The target is a bacterial polymerase beta nucleotidyltransferase domain-containing protein.

Target sequence: MTTEQQIVATFLPFAPEKIILFGSQAHGGNDEFSDIDLIIVYKTEKRFMDRLRDLYMAWNFSKAVDILAYTPDEFNMMIRENPFIQDAVANGKTLYARPH

Starting nanobody, numbered sequentially along the chain: QVQLQESGGGLVQAGGSLRLSCAASGNSFSLNSMGWYRQAPGKEREFVAAIFRGGNKYYADSVKGRFTISRDNAKNTVYLQMNSLKPEDTAVYYCASISLGYWGQGTQVTVSS

Here is the predicted structure of the unmutated complex.
Amino acid sequence: MTTEQQIVATFLPFAPEKIILFGSQAHGGNDEFSDIDLIIVYKTEKRFMDRLRDLYMAWNFSKAVDILAYTPDEFNMMIRENPFIQDAVANGKTLYARPH
Amino acid sequence: QVQLQESGGGLVQAGGSLRLSCAASGNSFSLNSMGWYRQAPGKEREFVAAIFRGGNKYYADSVKGRFTISRDNAKNTVYLQMNSLKPEDTAVYYCASISLGYWGQGTQVTVSS
């Protein structure tokens, strides 16, 4: 199972709208020691910290992961207003998007 | 609830160095993904550097090789070491929680030629 397949399989149970891989793993500069950087967009009423706890507890692979966890509304605001997120989305790799 | 307090700004001559600090109070999760941004007069706010919980670091091309972001998780503090400063680095520098969208009040950095 590839790293990307592992990511999608791990987080699909959260019913995400979108999973985006960014950073070195997205641009083909990845090696076996590079951390995984993810944006996970899913509907939730949980506060940010509770989202992170849930998502990190689901991750059970040895490679380290960093997660930005947004609701769809938060994500739409961030891509409008935050230059770092704009760049991450524009140059990242969408691993999963919910069918319309 | 997260409060971000920047410090370390000031006036410095071109070629000089400054270290900015950002102390985060409240919830320790606010340090998972932290960043520095800057805004010069009459310009849009731009990204400078970010550090994630896992230690991954990102830099804008304009500062790569000159600026270093770091963190001290025991002190809930994020740092920006700025070396080889140029007049175009003059701006108000903001610490931010990228994860939560909170911003500090900013600290002025002025680089004279």
């Amino acid at each position: 199972m590839t790293t990307e397949q592992q990511i999608v399989a791990t987080f699909l149970p959260f019913a995400p709208e979108k999973i985006i891989l960014f950073g070195s793993q997205a641009h083909g500069g990845n090696d076996e020691f590079s951390d995984i950087d993810l944006i996970i967009v899913y509907k939730t009423e949980k506060r940010f910290m509770d989202r992170l706890r849930d998502l990190y507890m689901a991750w059970n692979f040895s490679k380290a992961v960093d997660i930005l966890a947004y609701t769809p509304d938060e994500f739409n605001m961030m891509i409008r207003e935050n230059p770092f997120i704009q760049d991450a989305v524009a140059n990242g790799k969408t691993l999963y998007a919910r069918p319309h | 609830q997260v409060q971000l307090q920047e410090s370390g700004g000031g006036l410095v001559q071109a070629g000089g160095s400054l270290r900015l600090s950002c102390a985060a109070s409240g919830n320790s999760f606010s340090l998972n993904s932290m960043g520095w941004y800057r805004q010069a007069p009459g310009k849009e706010r731009e990204f400078v550097a970010a550090i994630f919980r896992g230690g991954n670091k990102y830099y804008a091309d304009s500062v790569k090789g000159r600026f270093t972001i770091s963190r001290d998780n025991a002190k809930n503090t994020v740092y920006l070491q700025m070396n080889s400063l140029k007049p175009e680095d003059t701006a108000v520098y903001y610490c931010a929680s990228i994860s939560l969208g909170y911003w500090g009040q900013g600290t002025q950095v002025t680089v004279s030629s």

All structures and binding outcomes here are computed predictions, and none comes from an experiment.

Swapping in Y58N, in CDR2, is predicted to leave the nanobody a weaker binder. Neither the starting design nor this variant is placed on the target with confidence, so no particular contact can account for the loss. The start remains the current lead.

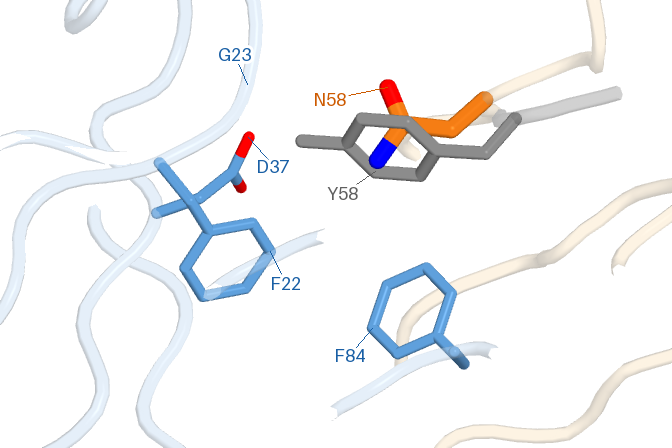
Y58N with target Phe22, Gly23, Asp37 and Phe84, showing the old side chain in gray, the new one in orange and the target's residues in blue. Throughout, dashed lines are the polar contacts of just the one model drawn; the description keeps to bonds found in a majority of the models.

Predicted binding by the G101N variant surpasses that of the current lead. The complex now takes on a defined arrangement, with Asn101 of CDR3 resting against Met78 in a target helix. Glycine has no side chain to offer this surface, and asparagine may also restrain the loop. This design becomes the lead.

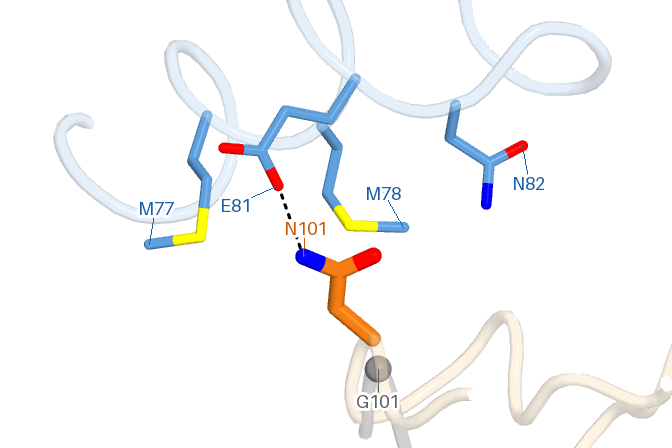
G101N with target Met77, Met78, Glu81 and Asn82.

The binder with N56W is expected to hold the target less avidly than the current lead. In CDR2, Asn56 lies against target Asp35 and hydrogen-bonds to Asp37, whereas with tryptophan the binding mode becomes uncertain. A bulky, largely nonpolar ring is probably a poor partner for these two carboxylates. Asn56 stays.

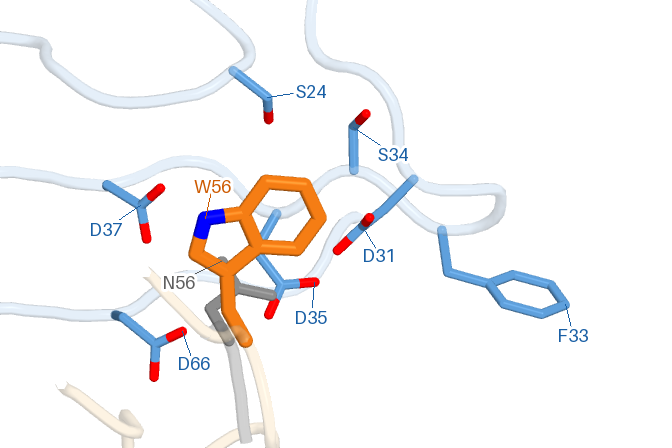
N56W with target residues including Asp35, Asp37 and Asp66.

Introducing S99P in CDR3 should weaken binding, according to the prediction. The binder's Ser99 sits against target Phe48, and the proline variant cannot be positioned reliably. Proline restricts the backbone and removes its amide hydrogen, which may disturb the shape of this short loop. The mutation is dropped.

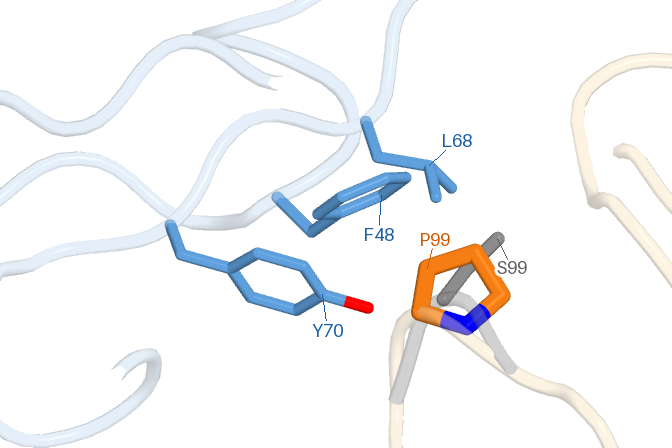
S99P with target Phe48, Leu68 and Tyr70.

Computed binding by the variant with G54S, N56L, Y58R and S99N trails that of the current lead. In the lead, the backbone of Gly54 hydrogen-bonds to target Asp66, Asn56 engages Asp35 and Asp37, and Ser99 meets Phe48. The binder's Tyr58 covers target Phe22, Gly23 and Phe84 while hydrogen-bonding to Asp37. The variant has no dependable binding mode. Replacing both partners of Asp37 is a plausible cause, but the four mutations cannot be judged separately, and none is kept.

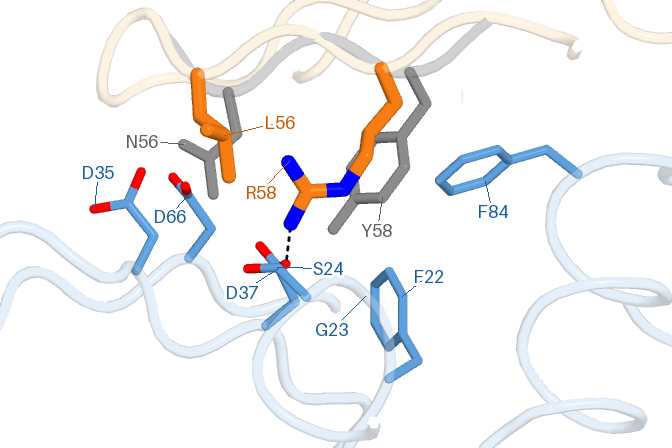
Y58R and N56L with target residues including Phe22, Asp35, Asp37 and Phe84.

With F52L, G54R, N56R and S99V, the binder is predicted to grip the target more avidly than the current lead. Leu52 in CDR2 retains contact with target Phe22, Asp66 and Phe84, giving up Leu68 and reaching Asp37. Arg54 preserves the backbone hydrogen bond to Asp66 and also leans on that residue. Arg56 forms a salt bridge with Asp37 and a hydrogen bond to the backbone of Asp35. In CDR3, Val99 keeps the contact with target Phe48, while Leu100 loses its own. Positive charge suits the acidic patch and valine suits an aromatic neighbor, though no single mutation can claim the gain. All four carry forward.

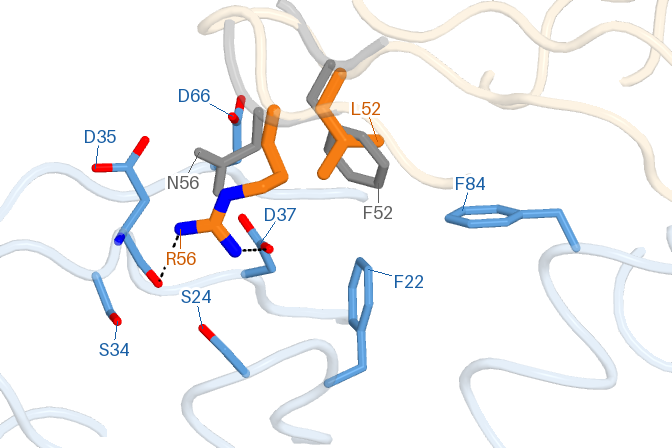
F52L and N56R with target residues including Phe22, Asp35, Asp37, Asp66 and Phe84.

Swapping in R53G yields a stronger binder in the model. The binder's Arg53 touches target Tyr56 and hydrogen-bonds to Asp66 through its backbone. Glycine keeps that bond, the neighboring Arg54 takes over the contact with Tyr56, and Arg56 settles against Asp37. Removing one of three closely spaced arginines may let CDR2 seat more comfortably. This design is the new lead.

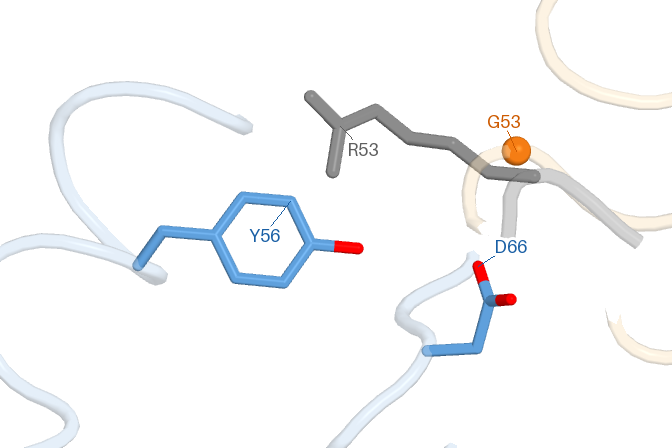
R53G with target Tyr56 and Asp66.

Predicted binding by the S30L variant exceeds that of the current lead. Neither serine nor leucine at this CDR1 position touches the target consistently, but the adjacent Phe29 gains a contact with target Met49. The benefit may therefore be indirect, arising from a shift in the loop. Leu30 is kept.

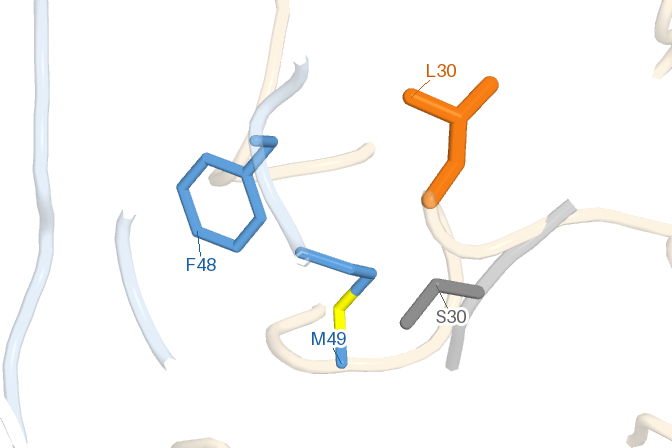
S30L with target Phe48 and Met49.

The binder carrying F29P, N32H, Y58I and L100D is expected to bind less avidly than the current lead. Pro29 gives up the contacts of Phe29 with target Phe48 and Met49, although His32 presses on Phe48, Met49 and Leu52, which Asn32 only grazes. Ile58 reaches Phe84 alone, losing Phe22, Gly23 and the hydrogen bond to Asp37. Asp100 leaves target Glu74 and merely brushes Met77, while the binder's Asn101 trades Glu81 for Met78 and a hydrogen bond to Asn82. The loss of Tyr58 is a likely contributor, though it is not isolated here. The lead is unchanged.

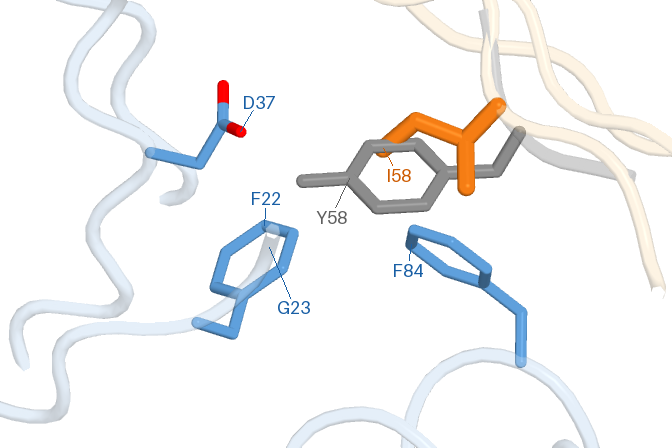
Y58I with target Phe22, Gly23, Asp37 and Phe84.

Swapping in S28T, I98L and L100S is predicted to make the nanobody a stronger binder. Position 28 in CDR1 has no lasting contact before or after. In CDR3, Leu98 retains the backbone hydrogen bond to target Tyr70 and the nonpolar packing against Phe84 and Ile85, but no longer meets Leu68. Ser100 releases Glu74 and only skims Met78. These contacts do not explain the improvement. All three mutations join the lead.

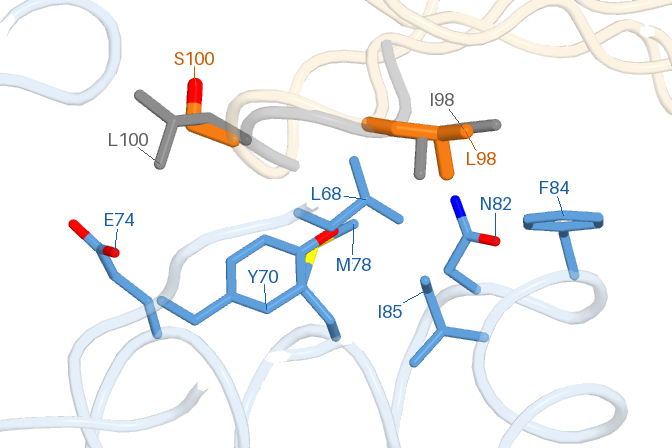
I98L and L100S with target residues including Tyr70, Glu74, Met78, Phe84 and Ile85.

Computed binding by the variant with R54M, R56M, Y58N and Y59P falls far behind that of the current lead. Met54 reproduces the contacts of Arg54, and position 59 stays clear of the target. Met56 spreads over target Asp35 to Asp37 and Ala64 to Asp66, with a backbone hydrogen bond to Asp66, but it cannot form the salt bridges that Arg56 makes with Asp35 and Asp37. Asn58 retains only Phe84 and loses the bond to Asp37. Elsewhere, the binder's Gly55 bonds to Asp66, and its Phe47 reaches Pro83 and Asp87. The added contacts apparently cannot compensate for stripping the acidic patch of its side-chain partners and removing the tyrosine ring. The set is discarded.

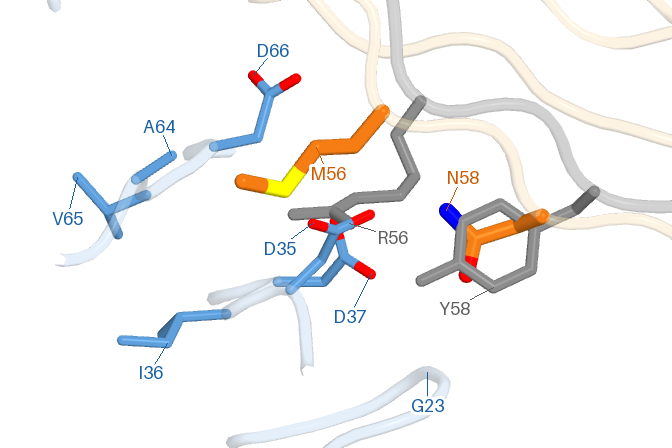
R56M and Y58N with target residues including Gly23, Asp35, Asp37 and Asp66.

The binder with N101K is modelled as binding less avidly than the current lead. Its Asn101 now lies against target Met77 and Glu81, and lysine keeps only Met77. No salt bridge forms despite the nearby glutamate, which suggests that a compact amide fits here better than a long, charged chain. Asn101 stays.

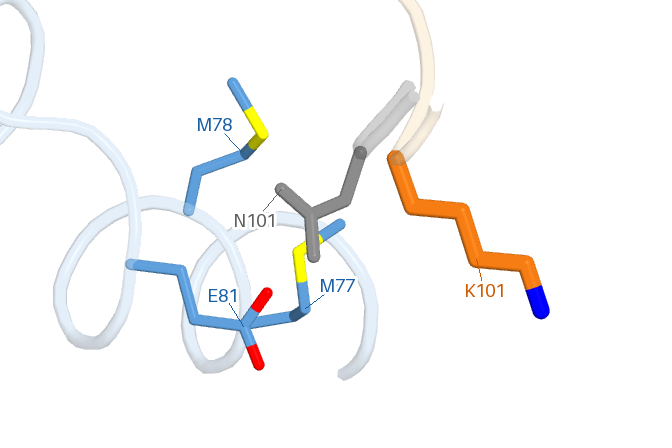
N101K with target Met77, Met78 and Glu81.

Reverting with R56N is predicted to leave the nanobody about as good a binder. The salt bridges to target Asp35 and Asp37 give way to packing on Asp35 and a hydrogen bond to Asp37. Since asparagine serves where tryptophan does not, a well-fitting hydrogen-bond donor seems to matter more than a full positive charge. The lead retains Arg56.

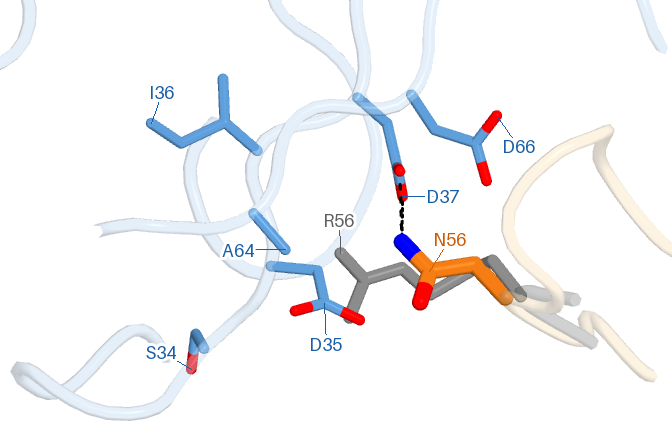
R56N with target residues including Asp35, Asp37 and Asp66.

Expected binding by the S100E variant resembles that of the current lead. The binder's Ser100 has only a glancing contact with target Met78, and glutamate has no persistent one. The position appears peripheral enough to accept a charge. Ser100 remains.

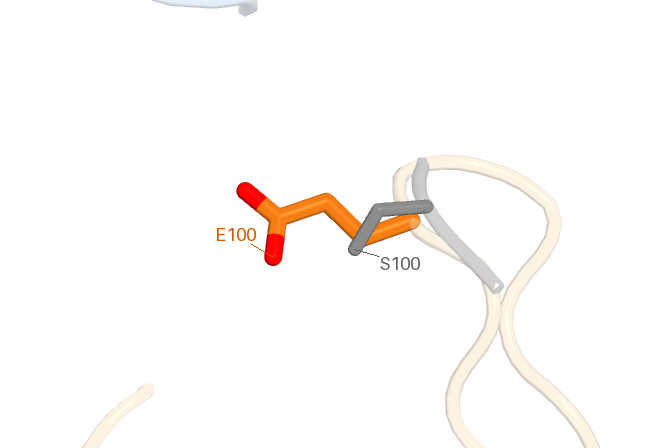
S100E, with no target residue close enough to be drawn.

The binder with F29D should, by computation, bind about as avidly as the current lead. Asp29 keeps the contact with target Met49 and adds a salt bridge to target Arg47. The ion pair may simply offset the loss of the nonpolar ring. Phe29 is retained.

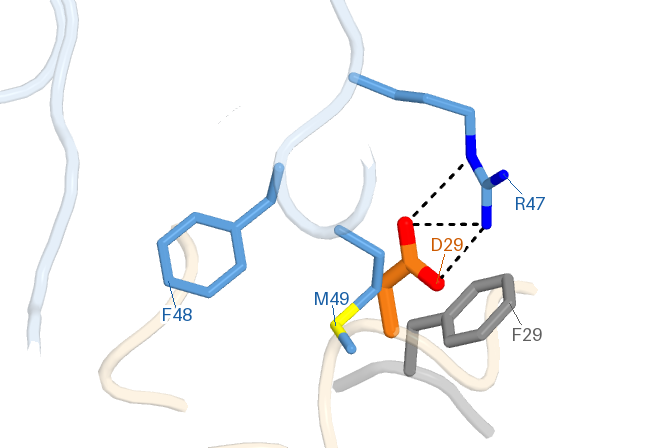
F29D with target Arg47, Phe48 and Met49.

Swapping in T28I, R54I, K57T and V99Y produces a much weaker binder in the prediction. Binder positions 28 and 57 remain without stable contacts. Ile54 keeps its packing and backbone bond with target Asp66, but exchanges Tyr56 for Asp35 and Ala64. Tyr99 extends beyond Phe48 to target Met49, Leu52 and Leu68, while the binder's Asn32 loses Met49 and its Phe47 gains Pro83. The large ring may crowd CDR1, and isoleucine may be ill suited to acidic surroundings, but neither effect is isolated. None of these mutations is adopted.

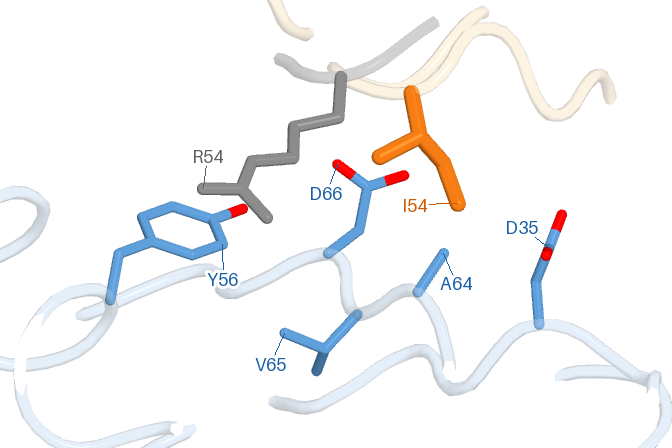
R54I with target residues including Asp35, Tyr56, Ala64 and Asp66.

The best design overall is the lead established by S28T, I98L and L100S, which also carries S30L, F52L, R53G, G54R, N56R, S99V and G101N. It is predicted to bind far better than the start, with a confidently modelled interface.

Final sequence: QVQLQESGGGLVQAGGSLRLSCAASGNTFLLNSMGWYRQAPGKEREFVAAILGRGRKYYADSVKGRFTISRDNAKNTVYLQMNSLKPEDTAVYYCASLVSNYWGQGTQVTVSS

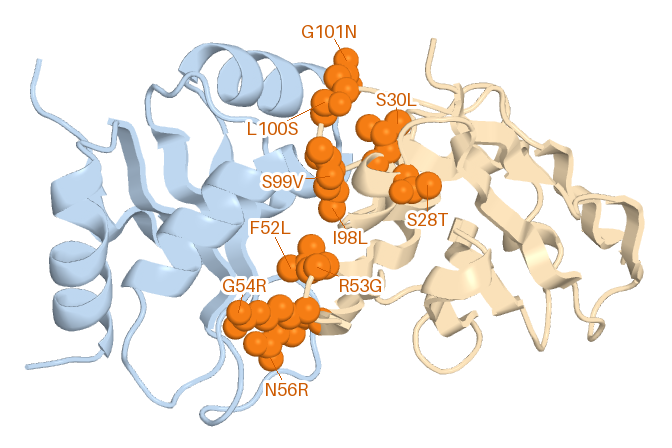
The final complex, with the target in pale blue, the binder in pale orange and the side chains that differ from the start as orange spheres.

The predictions favor a binder that serves both an acidic patch and the nonpolar surfaces beside it. Target Asp35 and Asp37 are best met by a polar donor at binder position 56, either arginine or asparagine. Asp66 takes backbone hydrogen bonds from positions 53 and 54, where glycine followed by arginine is the preferred pair. Tyr58 links the two kinds of surface, bonding to Asp37 while covering Phe22 and Phe84, and Leu52 adds packing on Phe22.

Around target Phe84, the model places aromatic and aliphatic groups from the binder: Tyr37, Phe47, Ala50 and Leu98, with Trp103 on the adjacent Pro83. The binder's Tyr37 also hydrogen-bonds to Asn82, and the Leu98 backbone to Tyr70. Of these residues, only position 98 is varied. A modest side chain such as valine at binder position 99 suits target Phe48, and asparagine at 101 suits the Met77 helix. Leucine is favored at 30, apparently indirectly, while positions 29 and 100 tolerate an acidic residue.

The predictions argue against tryptophan at binder position 56, proline at 99 and lysine at 101. Every design that replaces Tyr58 or puts a nonpolar residue at 56 also fares worse, although most carry other mutations. Extra contact area is not favored when it comes at the cost of the polar partners of Asp37.